# Reading a minibinder interface on a putative gamma-glutamylcyclotransferase

The target is a putative gamma-glutamylcyclotransferase from Actinomycetota, and the sequence used here may be one domain of it. The binder is an 87-residue miniprotein.

Target sequence: MTAGLFVYGTLRFPAVLEVLLGRVPDLAPATATGWRVRALPGVVYPGLVADPESVAEGLLMTGLTAAERRLLDEYESDLYELVSLSLDDGRTAWAYAWKDATEPYDWDLARFTDHDLATYAEGCRLWRQAYDTT

Starting binder: MLSRREKIIALRYLTVFFKKDMGVKPSKKLLKAAFKIFLEDVEENPNGPLFPSFEEAEEIVEKHLELISEEDLEVVEEALEEYEEEQ

Structure prediction before any mutation:
């Protein structure tokens, strides 16, 4: 059984997943102790960083096909590092962790949802359309 | 049609867009494919939500030059060369 993907930022949104994958995979609430979702300088998307005193909230995505997983890995590949982490329910999951500096404050999920999501999803449509032609 | 300069501005803009707004570093293949889509959209919808005018694109690129590495510039040149060979 393939380990799931813990999503905490832009990939947690059905609007993004529908554009990238053409469907919304199974998503279930999940938390990861020892991790934190931080704002990043000058961009609208977040970074997951290690922080022993924090708990990251997100979703566990399961049921990805091999092709879907490769697409998401390519989508995230160069700016994030793929890491293995333990969810608080005991399962192991993969996550895209951030490698560089962050802002000293947490990512604002509500602001992204209200102000950035629609434009972000259109960018995902461009990316997916271009990906399909390669 | 578009000058070589305008094509380079568009490709650099798309590089900035992918890295800044999407968190993705585009490969040469992805960048070339996105460039074709960008050209079609600009001709049909020059003030679309994702595709600014060339003047605006140039300003955005200049504002975010720190996001464009020497490797990114090489990828832009290669994508343009490949695109033009196909025309």
């Amino acid at each position: 059984m393939t380990a799931g993907l813990f999503v905490y930022g832009t990939l947690r949104f059905p609007a993004v997943l529908e554009v990238l994958l053409g469907r919304v995979p199974d998503l279930a609430p999940a938390t990861a102790t020892g991790w934190r979702v931080r704002a990043l300088p000058g961009v609208v998307y977040p970074g997951l960083v290690a922080d022993p005193e924090s708990v990251a909230e997100g979703l566990l995505m399961t049921g990805l096909t091999a092709a879907e997983r490769r697409l998401l890995d390519e989508y995230e590949s160069d700016l994030y590092e793929l890491v293995s982490l333990s969810l608080d329910d005991g399962r192991t999951a993969w996550a895209y962790a951030w490698k560089d500096a962050t802002e000293p404050y947490d990512w604002d999920l509500a602001r992204f949802t209200d102000h950035d999501l629609a434009t972000y999803a259109e960018g995902c449509r461009l990316w997916r359309q271009a990906y399909d032609t390669t | 049609m578009l000058s070589r300069r305008e094509k380079i501005i568009a490709l650099r803009y798309l590089t900035v867009f992918f890295k800044k707004d999407m968190g993705v570093k585009p490969s040469k293949k992805l960048l070339k494919a996105a460039f074709k889509i960008f050209l079609e959209d600009v001709e049909e919808n020059p003030n679309g939500p994702l595709f600014p005018s060339f003047e605006e694109a140039e300003e955005i690129v200049e504002k975010h030059l720190e996001l464009i590495s020497e490797e990114d510039l090489e990828v832009v040149e290669e994508a343009l060369e490949e695109y033009e060979e196909e025309q």

The site centers on the target's helix from Thr119 to Thr133, flanked by residues around Tyr45 and Tyr75. Every structure here is predicted, and each reported effect rests on a computed interface score rather than a measurement. Mutations are always in the binder, and each design is built on and compared with the best design so far.

## The binder's first two helices

What does Ala33Lys do? In the binder's second helix, Ala33 rests against the target's Ala130.

Result: It ranks lower, and the prediction cannot place the binder reliably. A long, charged side chain probably does not fit where two alanines meet.

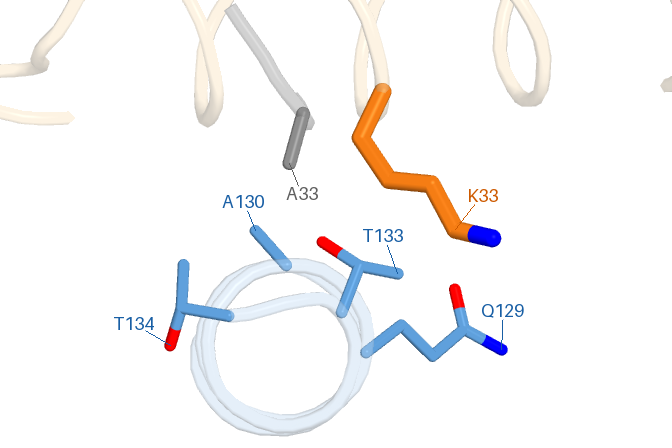
Ala33Lys near the target's Gln129, Ala130, Thr133 and Thr134, with the old side chain gray, the new one orange and target residues blue. In every panel, a dashed line is a polar contact in that particular model; a bond that most other predictions lack is treated as absent in the text.

How does Leu14Phe/Phe17Met/Lys20Asn fare in the first helix? Leu14 grazes the target's Leu126, Phe17 packs against its Gly123 and Leu126, and Lys20 brushes its Gly42, Val43 and Tyr45.

Result: The design comes out behind in the prediction, with no dependable binding position. Reshaping the hydrophobic face may be responsible, but no single mutation can be blamed.

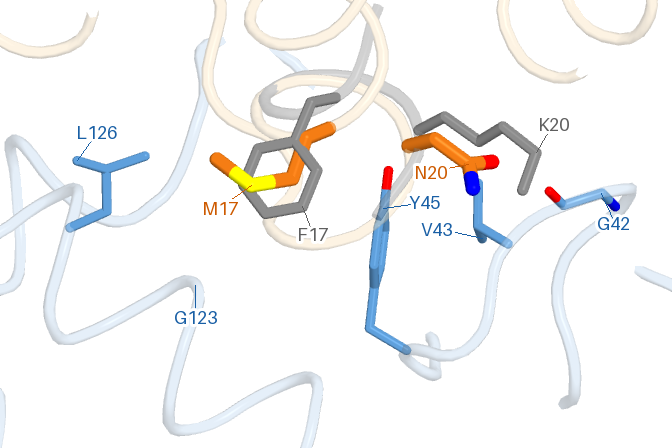
Lys20Asn and Phe17Met with the target's Gly42, Val43, Tyr45, Gly123 and Leu126.

What happens with Ile37Gln? This second-helix isoleucine lies against the target's Leu126, Gln129 and Ala130.

Result: Predicted affinity is higher, and Gln37 is carried forward. It keeps the Leu126 contact and hydrogen-bonds to the target's Arg125, while the binder's Lys29 gains a hydrogen bond to the backbone of target Thr133. Some packing by the binder's Phe17 and Phe18 shifts. Glutamine may suit this border between nonpolar and polar surface because it can engage both.

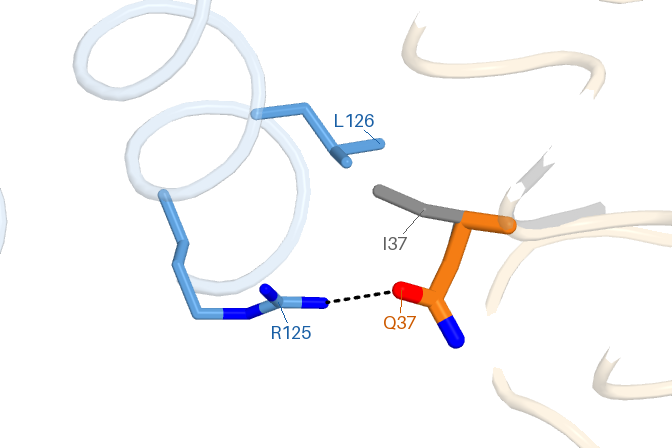
Ile37Gln with the target's Arg125 and Leu126, the old binder laid onto the new pose.

## The binder's loops and the start of its second helix

What about Leu50Met? In a binder loop, Leu50 packs against the target's Glu122 and Leu126.

Result: The two are level by the score, so leucine stays. Methionine touches only Glu122, but its similar size and nonpolar character seem to make it an adequate substitute.

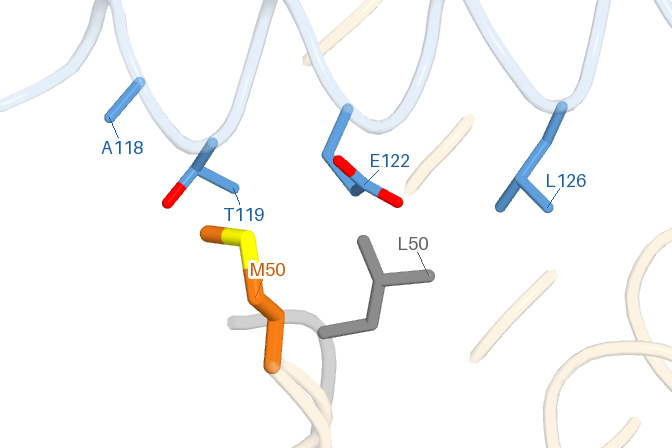
Leu50Met beside the target's Ala118, Thr119, Glu122 and Leu126.

And Leu50Tyr, replacing the same leucine against Glu122 and Leu126 with an aromatic ring?

Result: This one is inferior by the score. Tyrosine also touches only Glu122, and elsewhere the binder's Lys29 loses its hydrogen bond to target Thr133. Since methionine gives up Leu126 without penalty, the ring's rigid bulk is the likelier problem.

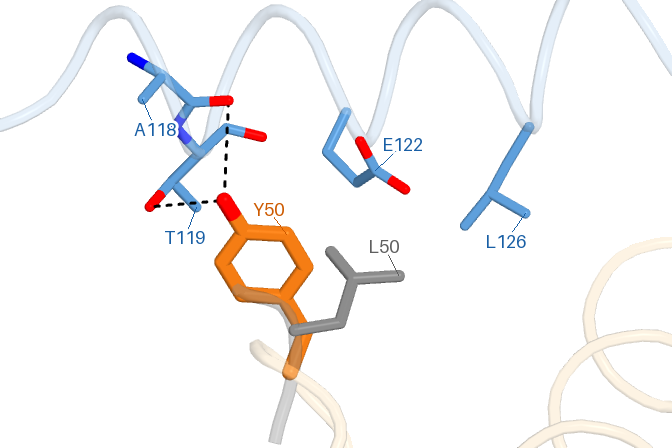
Leu50Tyr beside the target's Ala118, Thr119, Glu122 and Leu126.

What does Gly23Phe do? Gly23 sits in the loop after the binder's first helix, just within reach of the target's Tyr45 and Leu79.

Result: Predicted affinity is far lower, and no reliable complex emerges. Glycine can adopt backbone angles that strain other residues, so phenylalanine may distort the turn, or it may simply lack room.

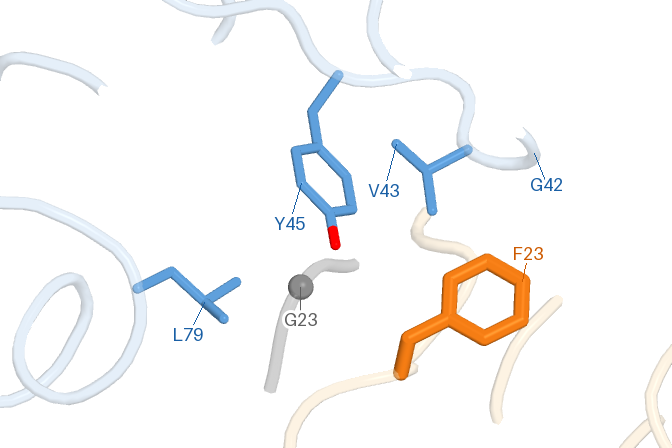
Gly23Phe near the target's Gly42, Val43, Tyr45 and Leu79, the variant laid onto the earlier design's pose.

How does Lys29Arg compare? Early in the second helix, Lys29 packs against the target's Ala130 and hydrogen-bonds to the backbone of Ala130 and Thr133.

Result: The ranking is about the same, and lysine is kept. Arginine packs against both target residues without those hydrogen bonds, suggesting that either long, positive side chain serves at the end of the target helix.

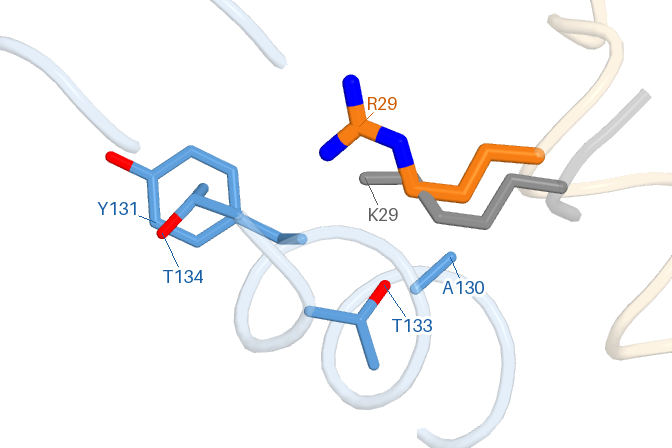
Lys29Arg with the target's Ala130, Tyr131, Thr133 and Thr134.

What comes of Leu30Ala, one position along? Leu30 contacts the target's Leu126, Trp127 and Ala130.

Result: It comes out behind in the prediction. Alanine reaches only Ala130, and the binder's Phe18 loses contact with target Gly123 and Leu126. The binder's Leu14 and Phe38 move onto Leu126, but a methyl group probably leaves the space by Trp127 underfilled.

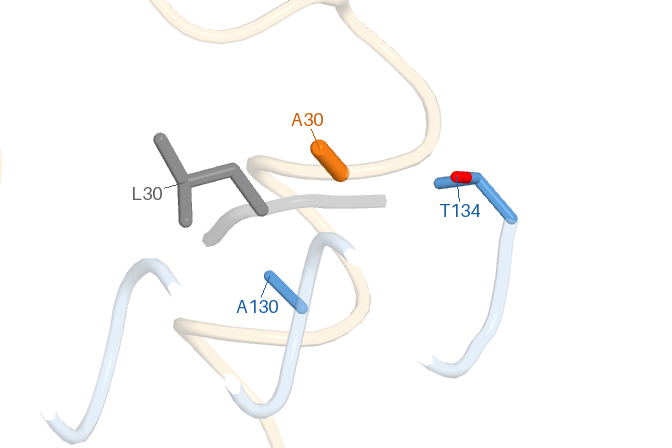
Leu30Ala with the target's Ala130 and Thr134, the old binder laid onto the new pose.

What if Leu50Lys puts a positive charge in place of the loop leucine that touches the target's Glu122 and Leu126?

Result: The design ranks lower and has no trustworthy docked position. A nearby glutamate does not guarantee a useful salt bridge. Taken with methionine and tyrosine, this suggests that position 50 prefers a medium-sized, nonpolar side chain.

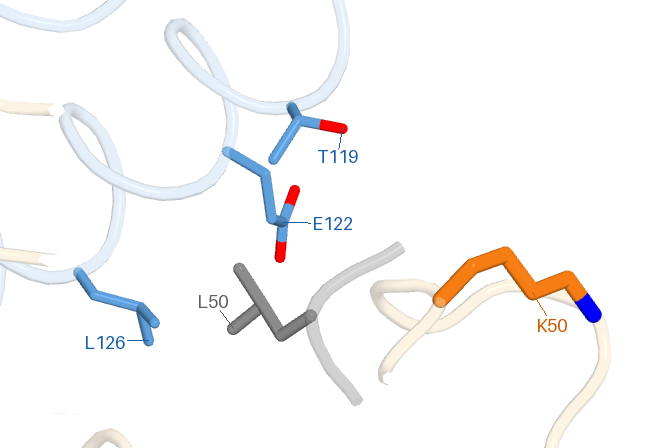
Leu50Lys near the target's Thr119, Glu122 and Leu126, the variant laid onto the earlier design's pose.

How about Pro49Lys next door? This loop proline only skims the target's Thr119 and Glu122.

Result: It is far superior by the score and becomes the best design so far. Lys49 makes no consistent target contact in this model, although the binder's Met22 regains a backbone hydrogen bond to target Tyr120, and its Phe51 packs against Leu126. These contacts do not readily explain so large a gain. Removing proline may relax the loop, and a positive charge may be drawn toward Glu122.

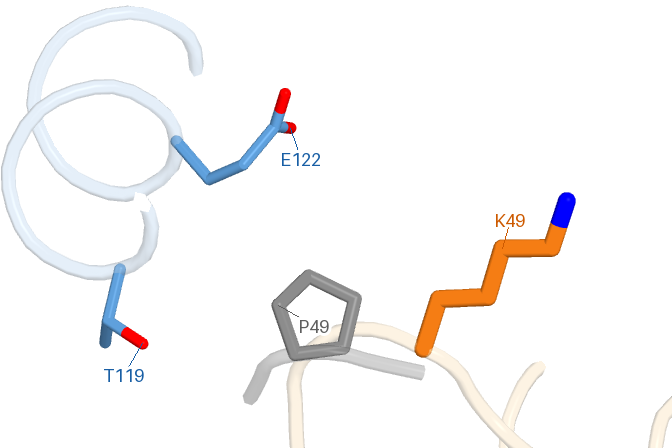
Pro49Lys with the target's Thr119 and Glu122.

## Around the target's Trp127 and away from the interface

What does Leu30Val do? At this stage, the binder's Leu30 packs against the target's Trp127 and Ala130.

Result: The design ranks higher, and Val30 is kept. Valine holds both contacts and adds the target's Tyr131. The binder's Pro26 takes over from Val24 against Trp127, and its Met22 reaches target Tyr75. Given the result with alanine, valine may be large enough to fill the space yet compact enough to let the helix settle.

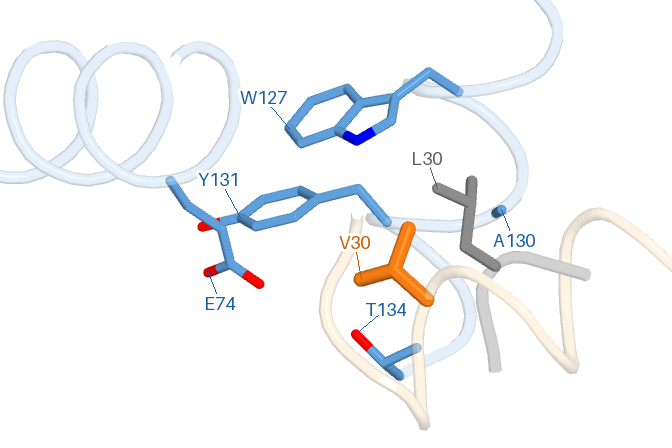
Leu30Val with the target's Glu74, Trp127, Ala130, Tyr131 and Thr134, the old binder laid onto the new pose.

Does Glu66Asp matter? Glu66, in the binder's third helix, has no lasting contact with the target.

Result: Predicted affinity is essentially unchanged, and the mutation is not adopted. Aspartate keeps the charge and likewise stays clear of the target.

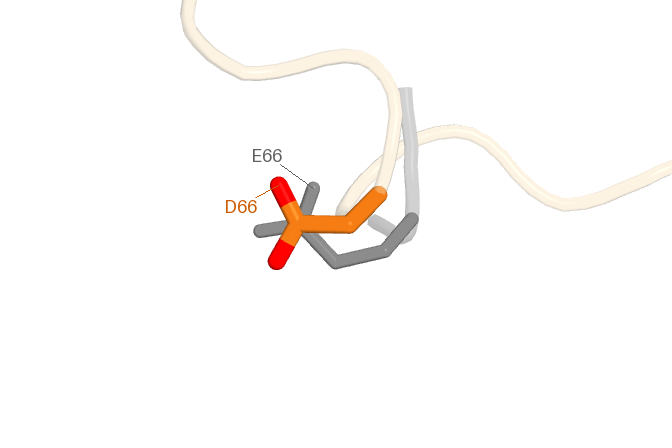
Glu66Asp, with no target residue close enough to draw.

Does Val16Ile matter? Val16 belongs to the first helix and also has no lasting contact with the target.

Result: It comes out far behind in the prediction. Isoleucine makes no steady contact either, yet three binder–target pairs separate: Leu14 from Leu126, Pro26 from Trp127 and Val30 from Tyr131. The extra carbon may upset the binder's internal packing and shift its contact surface.

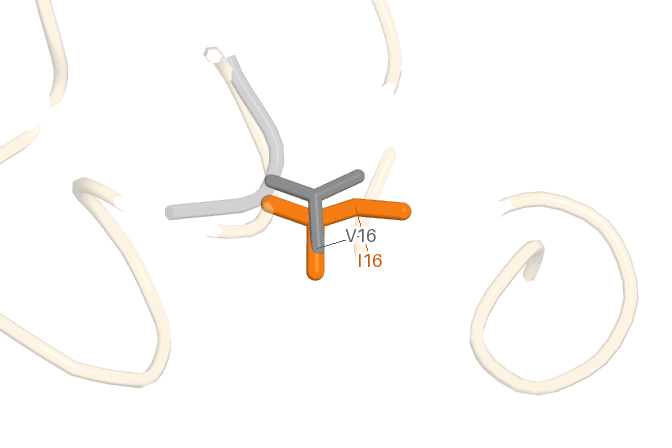
Val16Ile, with no target residue close enough to draw.

What does Lys25Ile/Leu65Glu/Glu66Asp bring? Lys25, in the binder's loop between its first two helices, makes a backbone hydrogen bond to the target's Ser77. The two third-helix residues have no regular target contact.

Result: The combination is superior by the score, and all three mutations go forward. Ile25 packs against the target's Leu79 in place of the hydrogen bond, while Glu65 and Asp66 remain off the interface. That hydrophobic pairing is a plausible cause, and Glu66Asp alone was neutral, but the contributions cannot be separated.

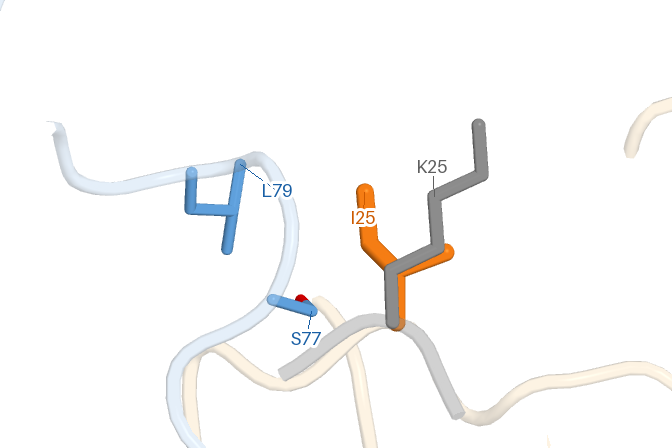
Lys25Ile with the target's Ser77 and Leu79.

## The target's Leu126 and the loop around Val43

What is the effect of Ala34Gly? In the second helix, Ala34 lightly touches the target's Leu126 and Ala130.

Result: Predicted affinity is lower. Glycine only grazes Leu126, and the binder's Ile25 shifts from target Leu79 to Asp78, while its Met22 leaves Tyr75. Glycine tends to destabilize helices, which could explain changes so far from the mutation.

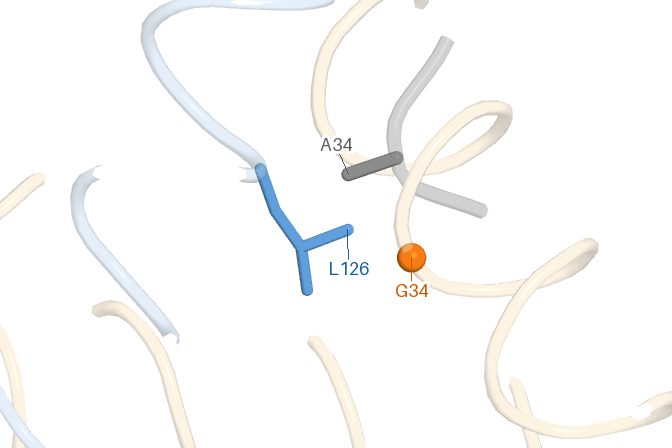
Ala34Gly with the target's Leu126, the old binder laid onto the new pose.

How does Asp21Ile fare? Near the end of the first helix, Asp21 makes glancing contact with the target's Val44, Tyr45 and Tyr120.

Result: It is inferior by the score, even though isoleucine packs against Val44 and Tyr120 and new hydrogen bonds appear elsewhere. The contacts do not explain the drop. A branched side chain may sit poorly at this helix end.

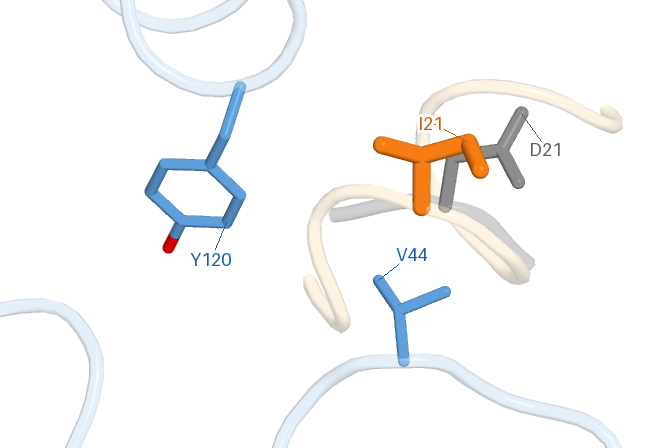
Asp21Ile with the target's Val44 and Tyr120.

What about Lys20Phe? The binder's Lys20 brushes the target's loop from Gly42 to Tyr45.

Result: The design ranks lower. Phenylalanine packs against Gly42 and Val43, but closer contact apparently does not make up for losing lysine.

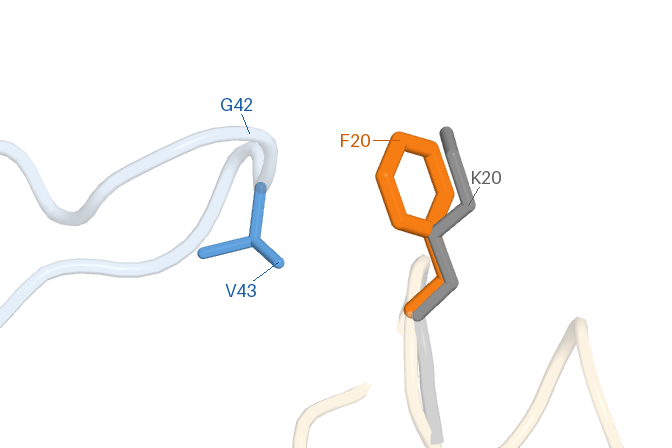
Lys20Phe with the target's Gly42 and Val43.

And Lys20Ser, which puts a small polar residue in place of that same lysine beside the target's loop?

Result: It too comes out behind in the prediction, with serine just skimming the target's Val43, Val44 and Tyr45. Since both a large and a small replacement fall short, lysine's charge or helix-forming tendency may count for more than its light contacts.

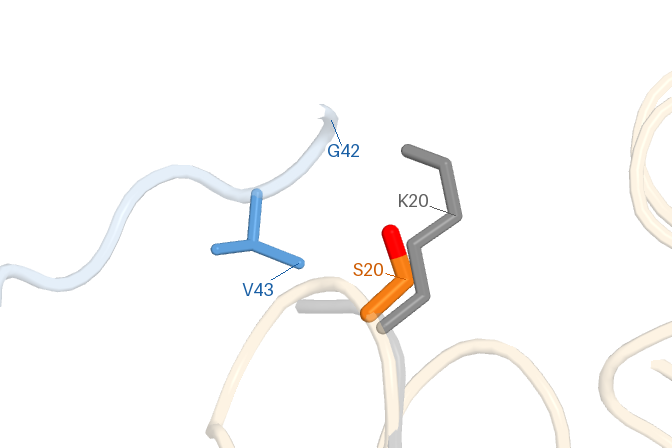
Lys20Ser with the target's Gly42 and Val43.

What does Phe38Tyr do? In the second helix, Phe38 packs against the target's Leu126.

Result: It is far inferior by the score. Tyrosine has no stable target contact, the binder's Leu14 leaves Leu126, and its Met22 loses both target Tyr75 and the hydrogen bond to Tyr120. The added hydroxyl probably sits badly in a snug, nonpolar space.

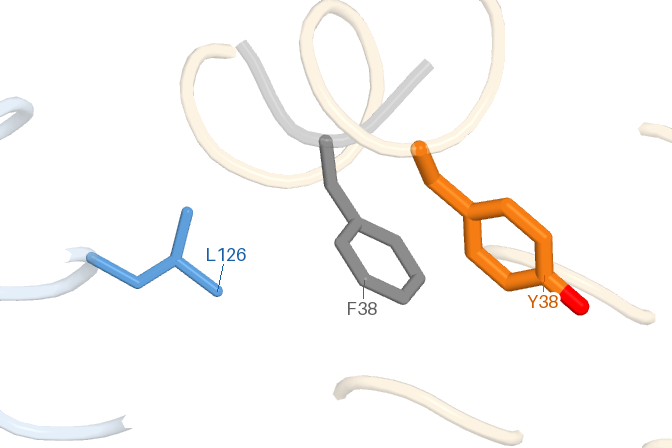
Phe38Tyr with the target's Leu126.

## The assembled interface

The best design overall carries Lys25Ile/Leu30Val/Ile37Gln/Pro49Lys/Leu65Glu/Glu66Asp. It ranks far higher than the start, and its interface is confidently predicted.

Final binder: MLSRREKIIALRYLTVFFKKDMGVIPSKKVLKAAFKQFLEDVEENPNGKLFPSFEEAEEIVEKHEDLISEEDLEVVEEALEEYEEEQ

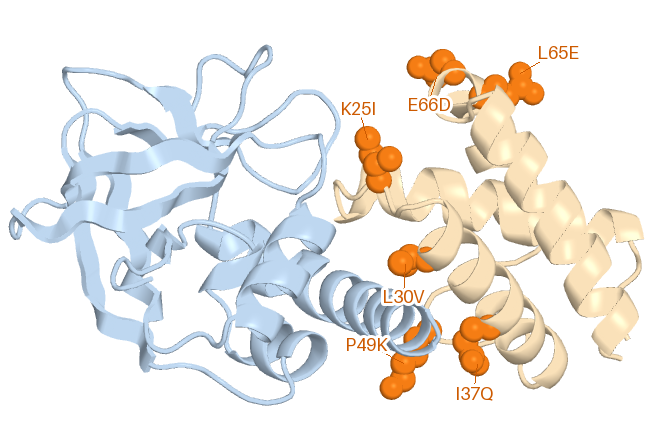
The final complex, with the target pale blue, the binder pale orange and side chains that differ from the start as orange spheres.

The predictions favor a close, mostly hydrophobic fit along the target's helix. Its Leu126 is the hub, surrounded by the binder's Leu14, Phe18, Gln37, Phe38 and Leu50, while its Trp127 meets the binder's Phe18, Pro26 and Val30. The binder's Phe17 covers target Thr119 and Gly123. The binder's Met22, never mutated here, touches target Tyr75, Tyr120, Gly123 and Cys124, and backbone hydrogen bonds link binder Met22 to target Tyr120 and binder Lys19 to target Tyr45.

In the binder, the predictions favor valine at 30, alanine at 33 and 34, phenylalanine at 38, and leucine or methionine at 50. Around the rim they favor lysine at 20, aspartate at 21, lysine or arginine at 29, glutamine at 37 and lysine at 49, which forms a salt bridge with the target's Glu122 in the final model. Isoleucine at 25 pairs with the target's Leu79, though it was only tested alongside other mutations.

The predictions argue against lysine at binder positions 33 and 50, tyrosine at 38 and 50, and hydrophobic replacements at 20 and 21 despite the packing they add. They also favor keeping Gly23 and Val16, where changes carry large predicted costs even though neither residue does much to touch the target.